# Editing a minibinder against a Roadblock/LAMTOR2 domain

The target is a Roadblock/LAMTOR2 domain-containing protein from Zetaproteobacteria.

Target sequence: MQQNTSIKLDIRLRSILEETCQQYGLRSLLLADHDGLPVCHAGEISHAGMAAIAPELIRVGNHAARLGEYDSITCIALILEDSHLMVLRDVEINGTPYVLALDTTSVPPRIKQVLNTLRDRIAEAMNAYS

Starting binder: SEKRVEFRYGDVVFEVTEKEYEKIKELIKEFFGDDDDDDDEDEIIVKPSPAQVRVSGAIDPLLLELLQIIKKNGIGVAFVFVFLKR

The two are predicted to dock like this:
């Protein structure tokens, strides 16, 4: 039963990422743990090394934010030389840190709301199937 | 070799390609657009630029570190934006 619950979670997370990619025309979405190890993804991964370094980038960004007397970062956005937009965001689910990485060739409408909704859907799935 | 144009955001000016210009405009618009999310009442954006990292005061050395990490991993980056929450 518990292995079936873990499989159901994996299927649900992939569905959430796939639906989000299709809804907003994203190239890919990646969920990774705090060490940069992929949990799941949807779409075409163009920059595979980004997951591995995203937690470090987020940690450096948050450190810079605190030195500038801000609470934290909201996200890090990268415009790449191949014209892709990548957006990296840390998310915390039940006390466990994860990273979301979004890759797109066009900016989705209301990108902050897209990221917030995605975080909430992932958290709901993890709470339902854990 | 590509034609570059000026992009202005507040008091900061970047030299960008036309494709980059449109993407930066769109990113700012869709991040800051009609955002009435009360959960993010105090949101401040640092205007990051690889060409301007050296002028960003106390966070400047850390933005250079971001670029070095990205570059070491073989990823070509034109611009980095760090969106901040107060």
């Amino acid at each position: 039963m518990q292995q079936n619950t873990s499989i159901k979670l994996d299927i649900r997370l992939r569905s959430i990422l796939e639906e989000t990619c299709q809804q907003y025309g994203l190239r890919s979405l990646l969920l990774a743990d705090h060490d940069g190890l992929p949990v799941c993804h949807a779409g075409e991964i163009s920059h595979a090394g980004m997951a591995a370094i995203a937690p470090e980038l987020i940690r450096v960004g948050n450190h810079a934010a605190r030195l500038g007397e801000y609470d934290s970062i909201t996200c890090i956005a990268l415009i790449l030389e191949d014209s892709h937009l990548m957006v990296l965001r840390d998310v915390e689910i039940n006390g466990t840190p994860y990273v979301l990485a979004l890759d797109t060739t066009s900016v989705p409408p209301r990108i902050k709301q897209v990221l917030n909704t995605l975080r909430d859907r992932i958290a709901e799935a993890m709470n339902a199937y854990s | 070799s590509e034609k570059r144009v000026e992009f202005r955001y507040g008091d900061v000016v970047f030299e960008v390609t036309e494709k980059e210009y449109e993407k930066i405009k769109e990113l700012i618009k869709e991040f800051f657009g009609d955002d009435d999310d009360d959960d993010d009442e105090d949101e401040i954006i640092v205007k990051p630029s690889p060409a301007q990292v050296r002028v960003s005061g106390a966070i400047d050395p850390l933005l250079l570190e971001l670029l070095q990490i990205i570059k070491k991993n073989g990823i070509g980056v034109a611009f980095v934006f760090v969106f901040l929450k107060r």

All structures and binding changes here are computed predictions, unconfirmed by measurement.

## p.Lys23Glu, p.Ile24Lys, p.Asp34Gly, p.Ala78Glu

In the binder's first helix, Lys23 and Ile24 touch target Ile79, and Lys23 hydrogen-bonds to the backbone of target Ser83 and Thr105. Binder loop residue Asp34 bonds to target Arg110, while strand residue Ala78 pairs with target Ile79. Would these edits be worth keeping?

No, predicted binding declines. Lys24 and Glu78 still meet target Ile79, but Glu23 and Gly34 lose steady contact. The missing hydrogen bonds may matter, as may placing Glu78 against the like-charged target Glu81.

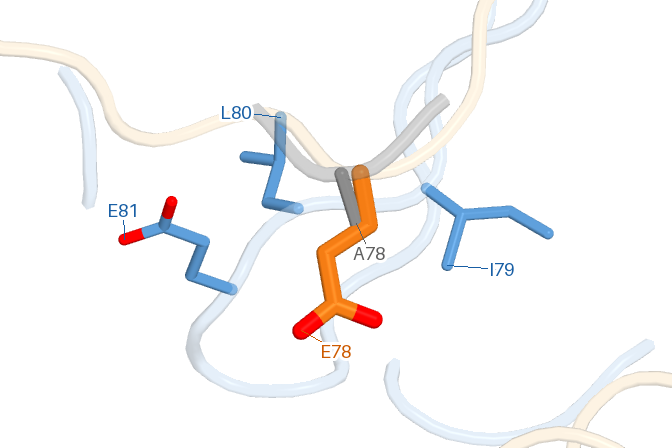
Position 78 in p.Ala78Glu is shown near target Ile79, Leu80 and Glu81, with the old side chain gray, the new one orange and the target blue. These views use one predicted model apiece and draw its polar contacts as dashes; the description keeps to bonds found in a majority of the models.

## p.Glu26His, p.Ile69His, p.Phe83Leu, p.Leu84Phe

Binder Glu26 touches target Val107, and second-helix Ile69 meets target Ile53, Glu56 and Leu57. On the binder's last strand, Phe83 covers target Cys75 and Ala77, and Leu84 meets target Ala65, Tyr70 and Ile73. What is the expected effect?

Binding is expected to diminish sharply. The model cannot place this variant reliably, so no contacts are available to explain why.

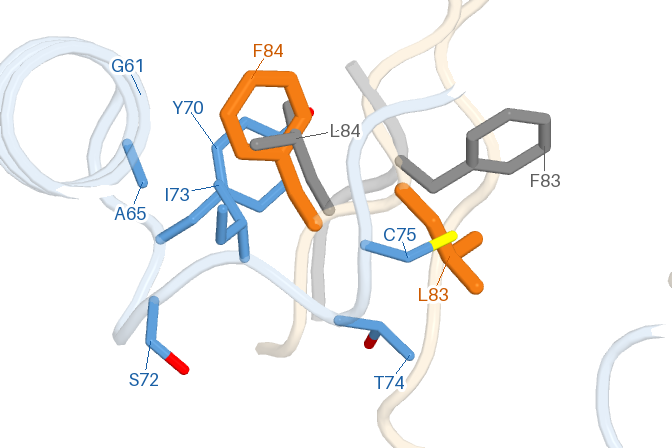
The edits p.Leu84Phe and p.Phe83Leu appear with target Ala65, Tyr70, Ile73 and Cys75.

## p.Ile69Phe, p.Phe83Ile, p.Leu84Phe, p.Arg86Tyr

Binder Ile69, Phe83 and Leu84 start from those same contacts, and terminal Arg86 rests on target Tyr70. Where does this variant land relative to the best design so far?

Below it, by prediction. Tyr86 keeps target Tyr70, but Phe69 retains only target Ile53, Ile83 loses target Ala77 and a backbone bond to Cys75, and Phe84 misses target Ile73. The new shapes probably fit these surfaces less closely.

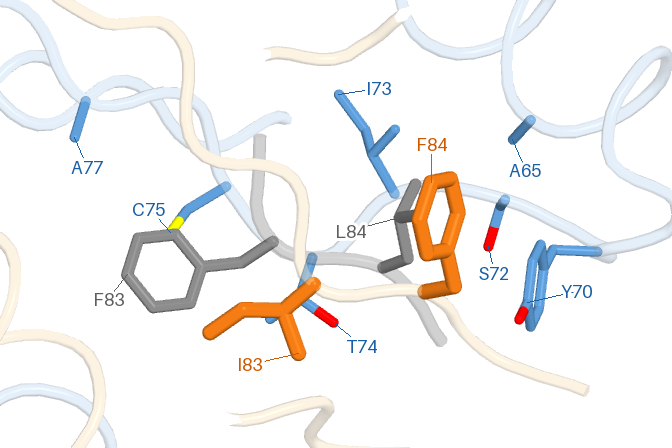
The edits p.Leu84Phe and p.Phe83Ile appear with target Tyr70, Ile73, Cys75 and Ala77.

## p.Glu65Arg, p.Gly76Lys, p.Phe81Leu, p.Leu84Phe

Binder Glu65, in the second helix, touches target Val60 near the like-charged Glu56. Loop Gly76 and strand Phe81 pair with the backbone of target Glu81 and Ala77, respectively. Phe81 also touches target Ile79, and Leu84 lies by target Tyr70. Would adopting these edits help?

Yes, predicted binding improves, and all four carry forward. Arg65 removes the like-charge pairing, Lys76 lies against target Glu81, Leu81 keeps its backbone bond, and Phe84 adds target Ala64. Better charge matching and fuller packing are plausible causes, though no edit is isolated.

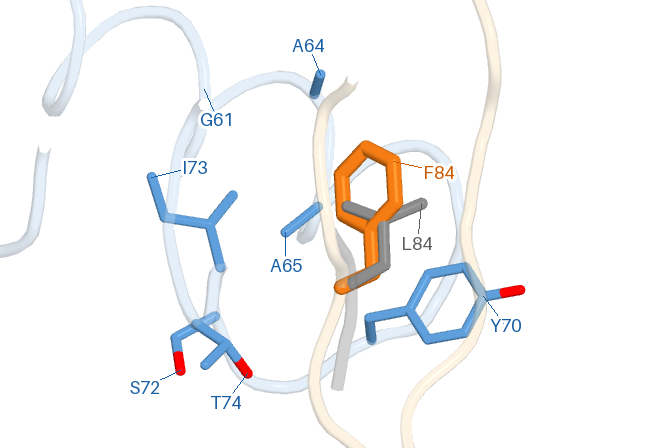
The edit p.Leu84Phe appears with target Ala64, Ala65, Tyr70 and Ile73.

## p.Lys23Leu, p.Lys85Asn

Binder Lys23 touches target Ile79 and bonds to Ser83 and Thr105, while strand residue Lys85 pairs with target Asp71 and Ser72. How should binding respond?

It is expected to strengthen, and both edits are kept. Leu23 touches target Ile79 and Ser106, and Asn85 retains the pairing with target Ser72. Since leucine also gives up Lys23's hydrogen bonds, nonpolar packing may matter more here, which would fit glutamate's poor showing.

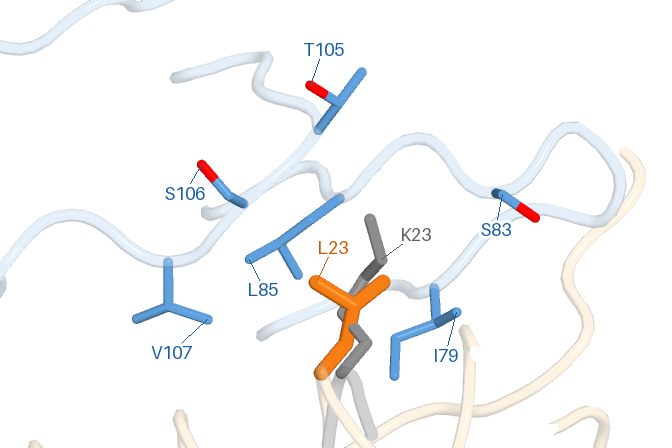
The edit p.Lys23Leu appears with target Ile79, Ser83, Thr105 and Ser106.

## p.Glu26Ala, p.Asp39Glu, p.Ser49Phe, p.Ala58Glu

Binder Glu26 touches target Val107. Loop residues Asp39 and Ala58 and strand residue Ser49 have no steady partner. Where does this variant stand?

It is predicted to rank above the best design so far, which it replaces. Ala26 still touches target Val107, and the other three remain unengaged. Binder Lys19 and Ile45 gain target Ser83 and Tyr70, respectively. Alanine may suit a nonpolar neighbor and favor the helix, but the contacts offer no clear explanation.

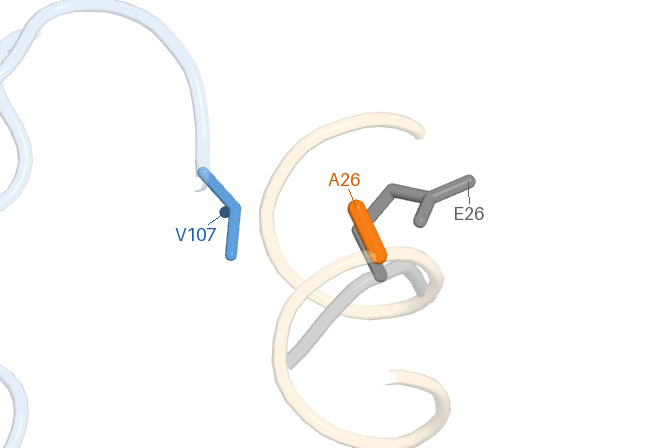
The edit p.Glu26Ala appears with target Val107.

## p.Asp38Glu, p.Lys47Arg, p.Leu62Met, p.Ile69Ser

Binder loop residue Asp38 forms a salt bridge with target Lys112, and strand residue Lys47 touches target Tyr70. In the second helix, Leu62 meets target Val60 and Ala64, and Ile69 meets target Ile53, Glu56 and Leu57. Are these edits worth adopting?

No, computed binding declines. Met62 shifts to target His63, Ala64 and Leu67, the salt bridge disappears, and Arg47 and Ser69 only graze their partners. Serine is probably too small and polar to replace isoleucine.

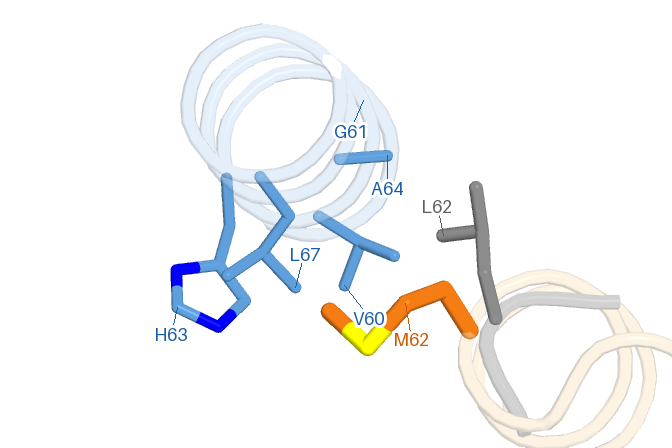
The edit p.Leu62Met appears with target Val60, His63, Ala64 and Leu67.

## p.Leu66Val, p.Leu81His

Binder Leu66, in the second helix, spans target Leu57 and Val60. Leu81 both pairs with and packs against target Ala77. What effect is expected?

Binding is expected to fall steeply. Val66 no longer reaches target Leu57, and His81 keeps only the backbone bond. A shorter side chain and a more polar one likely leave hydrophobic surface poorly covered.

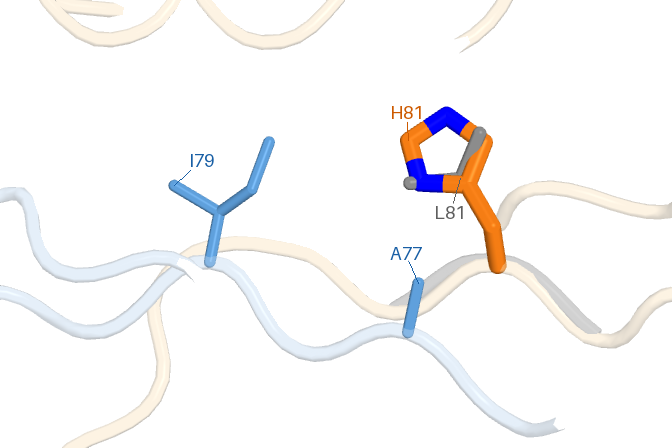
The edit p.Leu81His appears with target Ala77 and Ile79.

## p.Leu27Phe, p.Glu30Val

In the binder's first helix, Leu27 touches target Leu85 and Ile111. Glu30 lies on target Val107 and Pro109 and bonds to the backbone of Arg110. How does this variant compare with the best design so far?

It is predicted to land far below. Phe27 adds target Ala77, Val87 and Val107, and Val30 adds target Ile111 but cannot make glutamate's hydrogen bond. That loss, or crowding by the ring, may outweigh the extra contact.

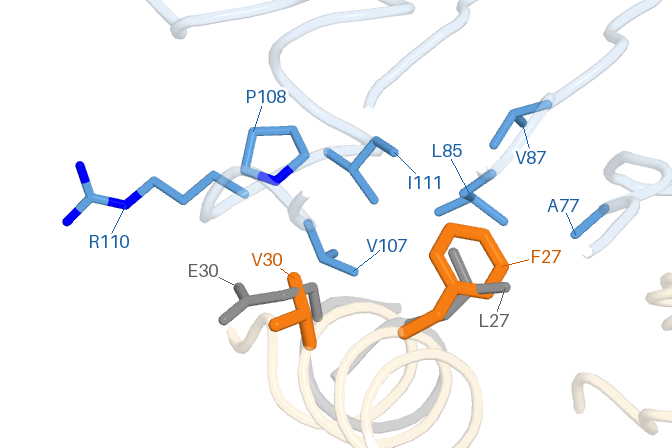
The edits p.Leu27Phe and p.Glu30Val appear with target Leu85, Val107, Arg110 and Ile111.

## p.Val80Tyr, p.Leu81Trp

Binder Val80 and Leu81 pack against target Leu78 and Ala77, respectively, midway along the paired strands. Would these edits be worth keeping?

No, predicted binding drops sharply. Tyr80 keeps target Leu78, but Trp81 retains only its backbone bond. Binder Leu23 and Leu27 also lose target Ile79 and Ile111, suggesting that the large rings disturb the first helix.

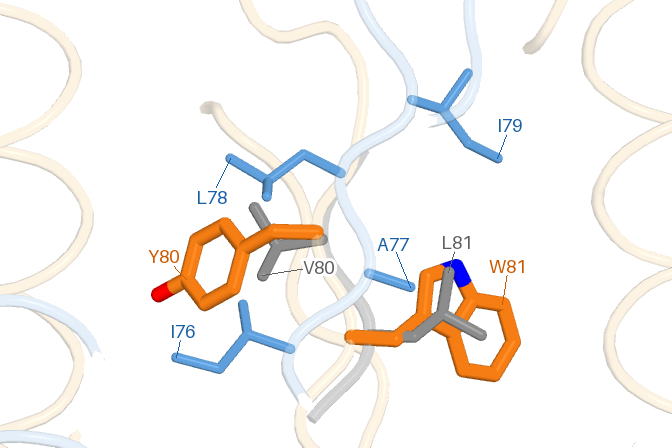
The edits p.Leu81Trp and p.Val80Tyr appear with target Ala77, Leu78 and Ile79.

## p.Glu30Leu, p.Phe31Leu, p.Leu66Arg, p.Phe83Asp

Binder Glu30 bonds to target Arg110, and its neighbor Phe31 covers target Thr74, Cys75, Ile111 and Lys112. Leu66 spans target Leu57 and Val60, while Phe83 pairs with target Thr74 and Cys75. What should happen to binding?

It is expected to weaken greatly. The binder shifts, Leu30 lacks the hydrogen bond, Leu31 keeps only target Thr74, Arg66 keeps only target Val60, and Asp83 loses its strand pairing. Charges at hydrophobic sites are a likely contributor.

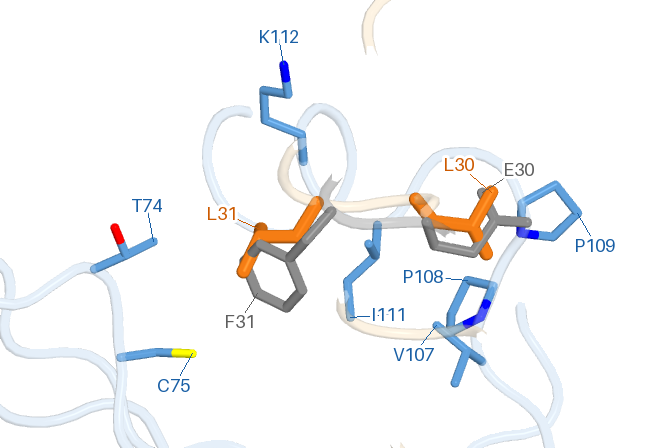
The edits p.Glu30Leu and p.Phe31Leu appear with target Thr74, Cys75, Val107 and Ile111.

## p.Lys19Gln, p.Leu27Tyr, p.Leu66Ser, p.Val77Phe

Binder Lys19, in the first helix, touches target Ser83 and bonds to Thr105. Leu27 meets target Leu85 and Ile111, Leu66 meets target Leu57 and Val60, and loop Val77 meets target Leu78 and Leu80. Where does this variant land?

Far below the best design so far, as modelled. Gln19 bonds to target Ser83 instead, and Tyr27 spreads widely, as phenylalanine does. Ser66 loses target Val60, Phe77 loses target Leu78, and other second-helix contacts fall away, suggesting that Leu66 helps seat that helix.

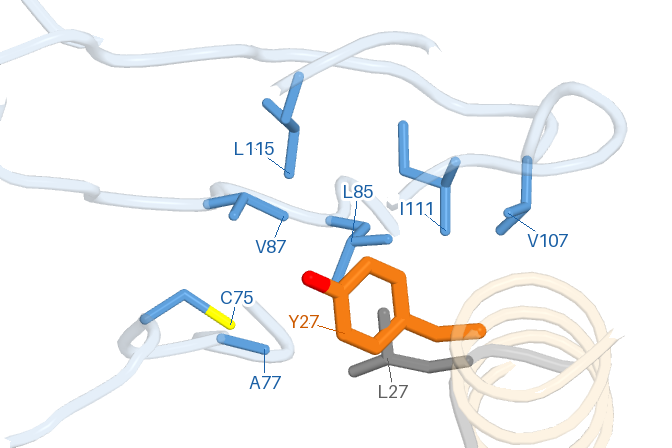
The edit p.Leu27Tyr appears with target Cys75, Ala77, Leu85, Val87 and Ile111.

## p.Arg65Leu, p.Lys76Gly, p.Val77Pro, p.Phe84Leu

Binder Arg65 touches target Val60, Lys76 pairs with target Glu81, Val77 meets target Leu78 and Leu80, and Phe84 covers target Ala65, Tyr70 and Ile73. Should these edits be adopted?

No, predicted binding declines heavily. Leu65 and Leu84 keep the same partners, but Gly76 loses its backbone bond and Pro77 makes only glancing contact. Flexible glycine beside rigid proline may distort the entry to the strand.

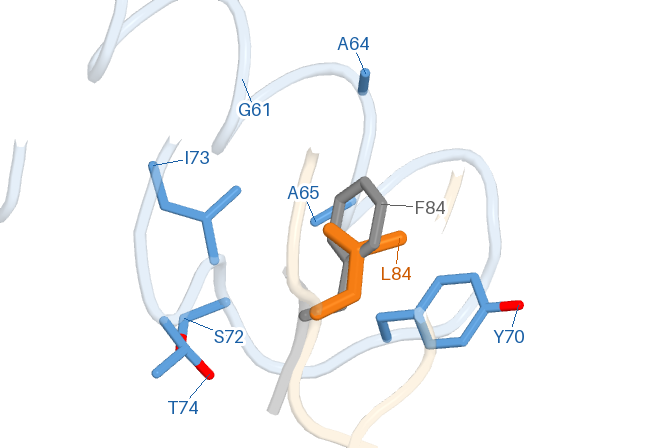
The edit p.Phe84Leu appears with target Ala65, Tyr70 and Ile73.

## p.Phe14Leu, p.Asp40Glu, p.Lys76Gly, p.Phe84Leu

Binder strand residue Phe14 and loop residue Asp40 have no steady partner. Lys76 lies against target Glu81, and Phe84 covers the patch around target Tyr70. What is the expected effect?

Binding is expected to diminish greatly. Leu14 and Glu40 stay unengaged and Leu84 keeps its partners, while Gly76 retains only the backbone bond. Losing lysine beside a target acid may hurt, although Phe14 could also support the binder's fold.

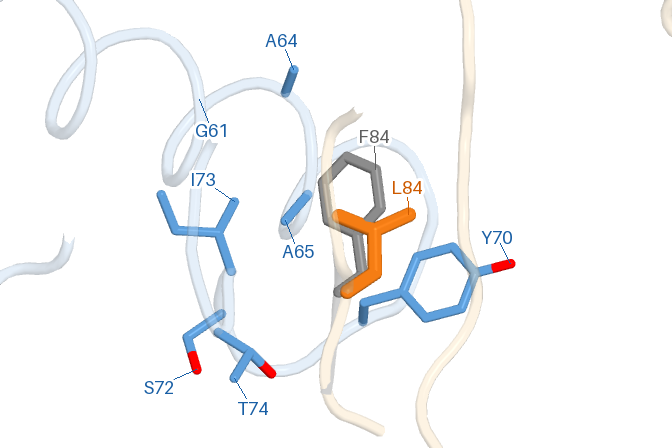
The edit p.Phe84Leu appears with target Ala64, Ala65, Tyr70 and Ile73.

## p.Ala26Tyr, p.Lys76His, p.Val77Lys, p.Phe83Ser

Binder Ala26 touches target Val107, Lys76 holds target Glu81, Val77 meets target Leu78 and Leu80, and Phe83 covers target Cys75. Where does this variant rank?

Far below the best design so far, by prediction. Tyr26 gains hydrogen bonds to target Pro108 and Ile111, and Ser83 to target Thr74 and Cys75. However, His76 disengages and Lys77 trades the leucines for target Glu81. The polar gains apparently cannot replace the lost packing.

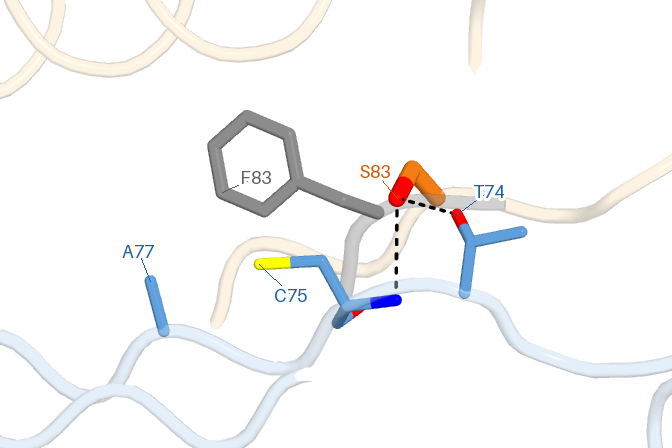
The edit p.Phe83Ser appears with target Thr74, Cys75 and Ala77.

## p.Ile45Tyr, p.Phe79Thr

On separate binder strands, Ile45 touches target Tyr70, and Phe79 pairs with and packs against target Ile79. Would these edits help?

No, computed binding declines. Both positions keep their partners, so the contacts leave this unexplained. Threonine may simply bury less of the target's isoleucine.

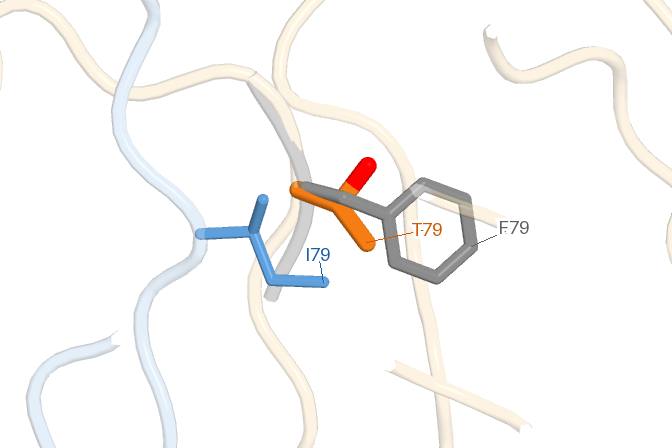
The edit p.Phe79Thr appears with target Ile79.

## p.Glu20Phe, p.Phe84Leu

Binder Glu20, in the first helix, touches target Ile79, and Phe84 covers target Ala65, Tyr70 and Ile73. What change is expected?

Binding is expected to weaken. Phe20 adds target Glu81 and Ser83, and Leu84 keeps its partners, but binder Lys19 loses its bond to target Thr105. Every return to Leu84 accompanies a decline, hinting that the ring fills this patch better, though that edit is never made alone.

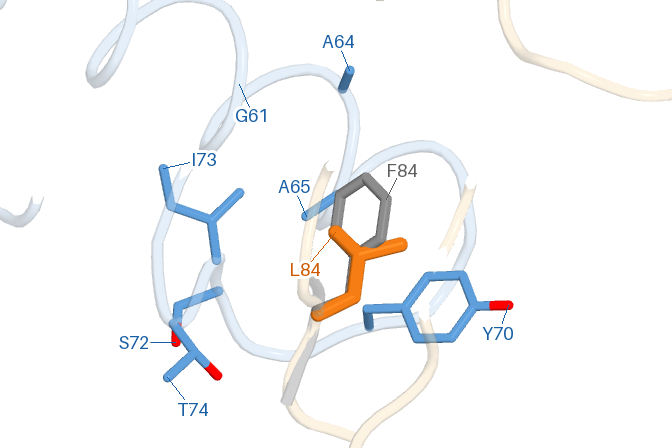
The edit p.Phe84Leu appears with target Gly61, Ala65, Tyr70 and Ile73.

## p.Glu30Lys, p.Asp35Ala, p.Phe83Val, p.Arg86Leu

Binder Glu30 bonds to target Arg110, loop Asp35 grazes target Arg110 and Gln113, Phe83 covers target Cys75, and Arg86 brushes target Tyr70 and Asp71. Where does this variant land?

It is predicted to fall far below the best design so far. Val83 keeps the strand pairing and Leu86 touches target Tyr70, but Lys30 loses the hydrogen bond and Ala35 makes no steady contact. Removing acids beside a positively charged target loop is a likely cost.

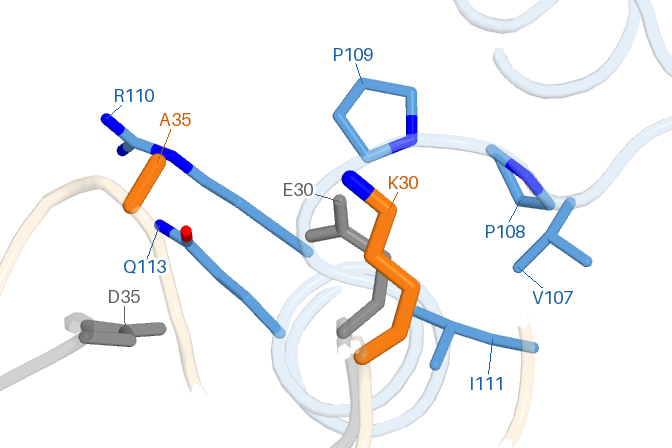
The edits p.Glu30Lys and p.Asp35Ala appear with target Val107, Pro109, Arg110 and Gln113.

## The overall best design

The best design carries p.Lys23Leu, p.Glu26Ala, p.Asp39Glu, p.Ser49Phe, p.Ala58Glu, p.Glu65Arg, p.Gly76Lys, p.Phe81Leu, p.Leu84Phe and p.Lys85Asn. It is predicted to bind far better than the starting binder, with a confidently modelled interface.

Its sequence: SEKRVEFRYGDVVFEVTEKEYELIKALIKEFFGDDDDDEDEDEIIVKPFPAQVRVSGEIDPLLLRLLQIIKKNGIKVAFVLVFFNR

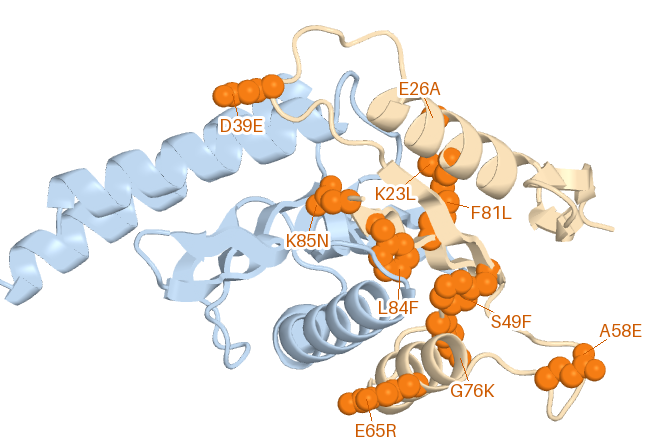
The final complex shows the target in pale blue, the binder in pale orange and side chains that differ from the start as orange spheres.

## What this target wants

Because the edits come in groups, preferences at single positions are inferences. The predictions favor a binder whose residues 76 to 85 pair along the target's strand between Glu81 and Asp71, with hydrophobic Val77, Phe79, Val80, Leu81, Phe83 and Phe84 covering it.

Two binder helices flank this pairing. The first favors Leu23, Leu27 and Phe31 against target Ile79, Leu85 and Ile111, with a small residue at 26. The second favors aliphatic Leu62, Leu66 and Ile69 against target Ile53, Leu57, Val60 and Ala64.

At the edges, the predictions favor matched charges: binder Arg65 near target Glu56, Lys76 by target Glu81, and the acids Glu30 and Asp38 by target Arg110 and Lys112. They disfavor large rings at binder positions 27, 80 and 81, smaller or polar replacements at 66, 69 and 83, and proline at 77. Added contacts appear to be poor compensation for disturbing this core.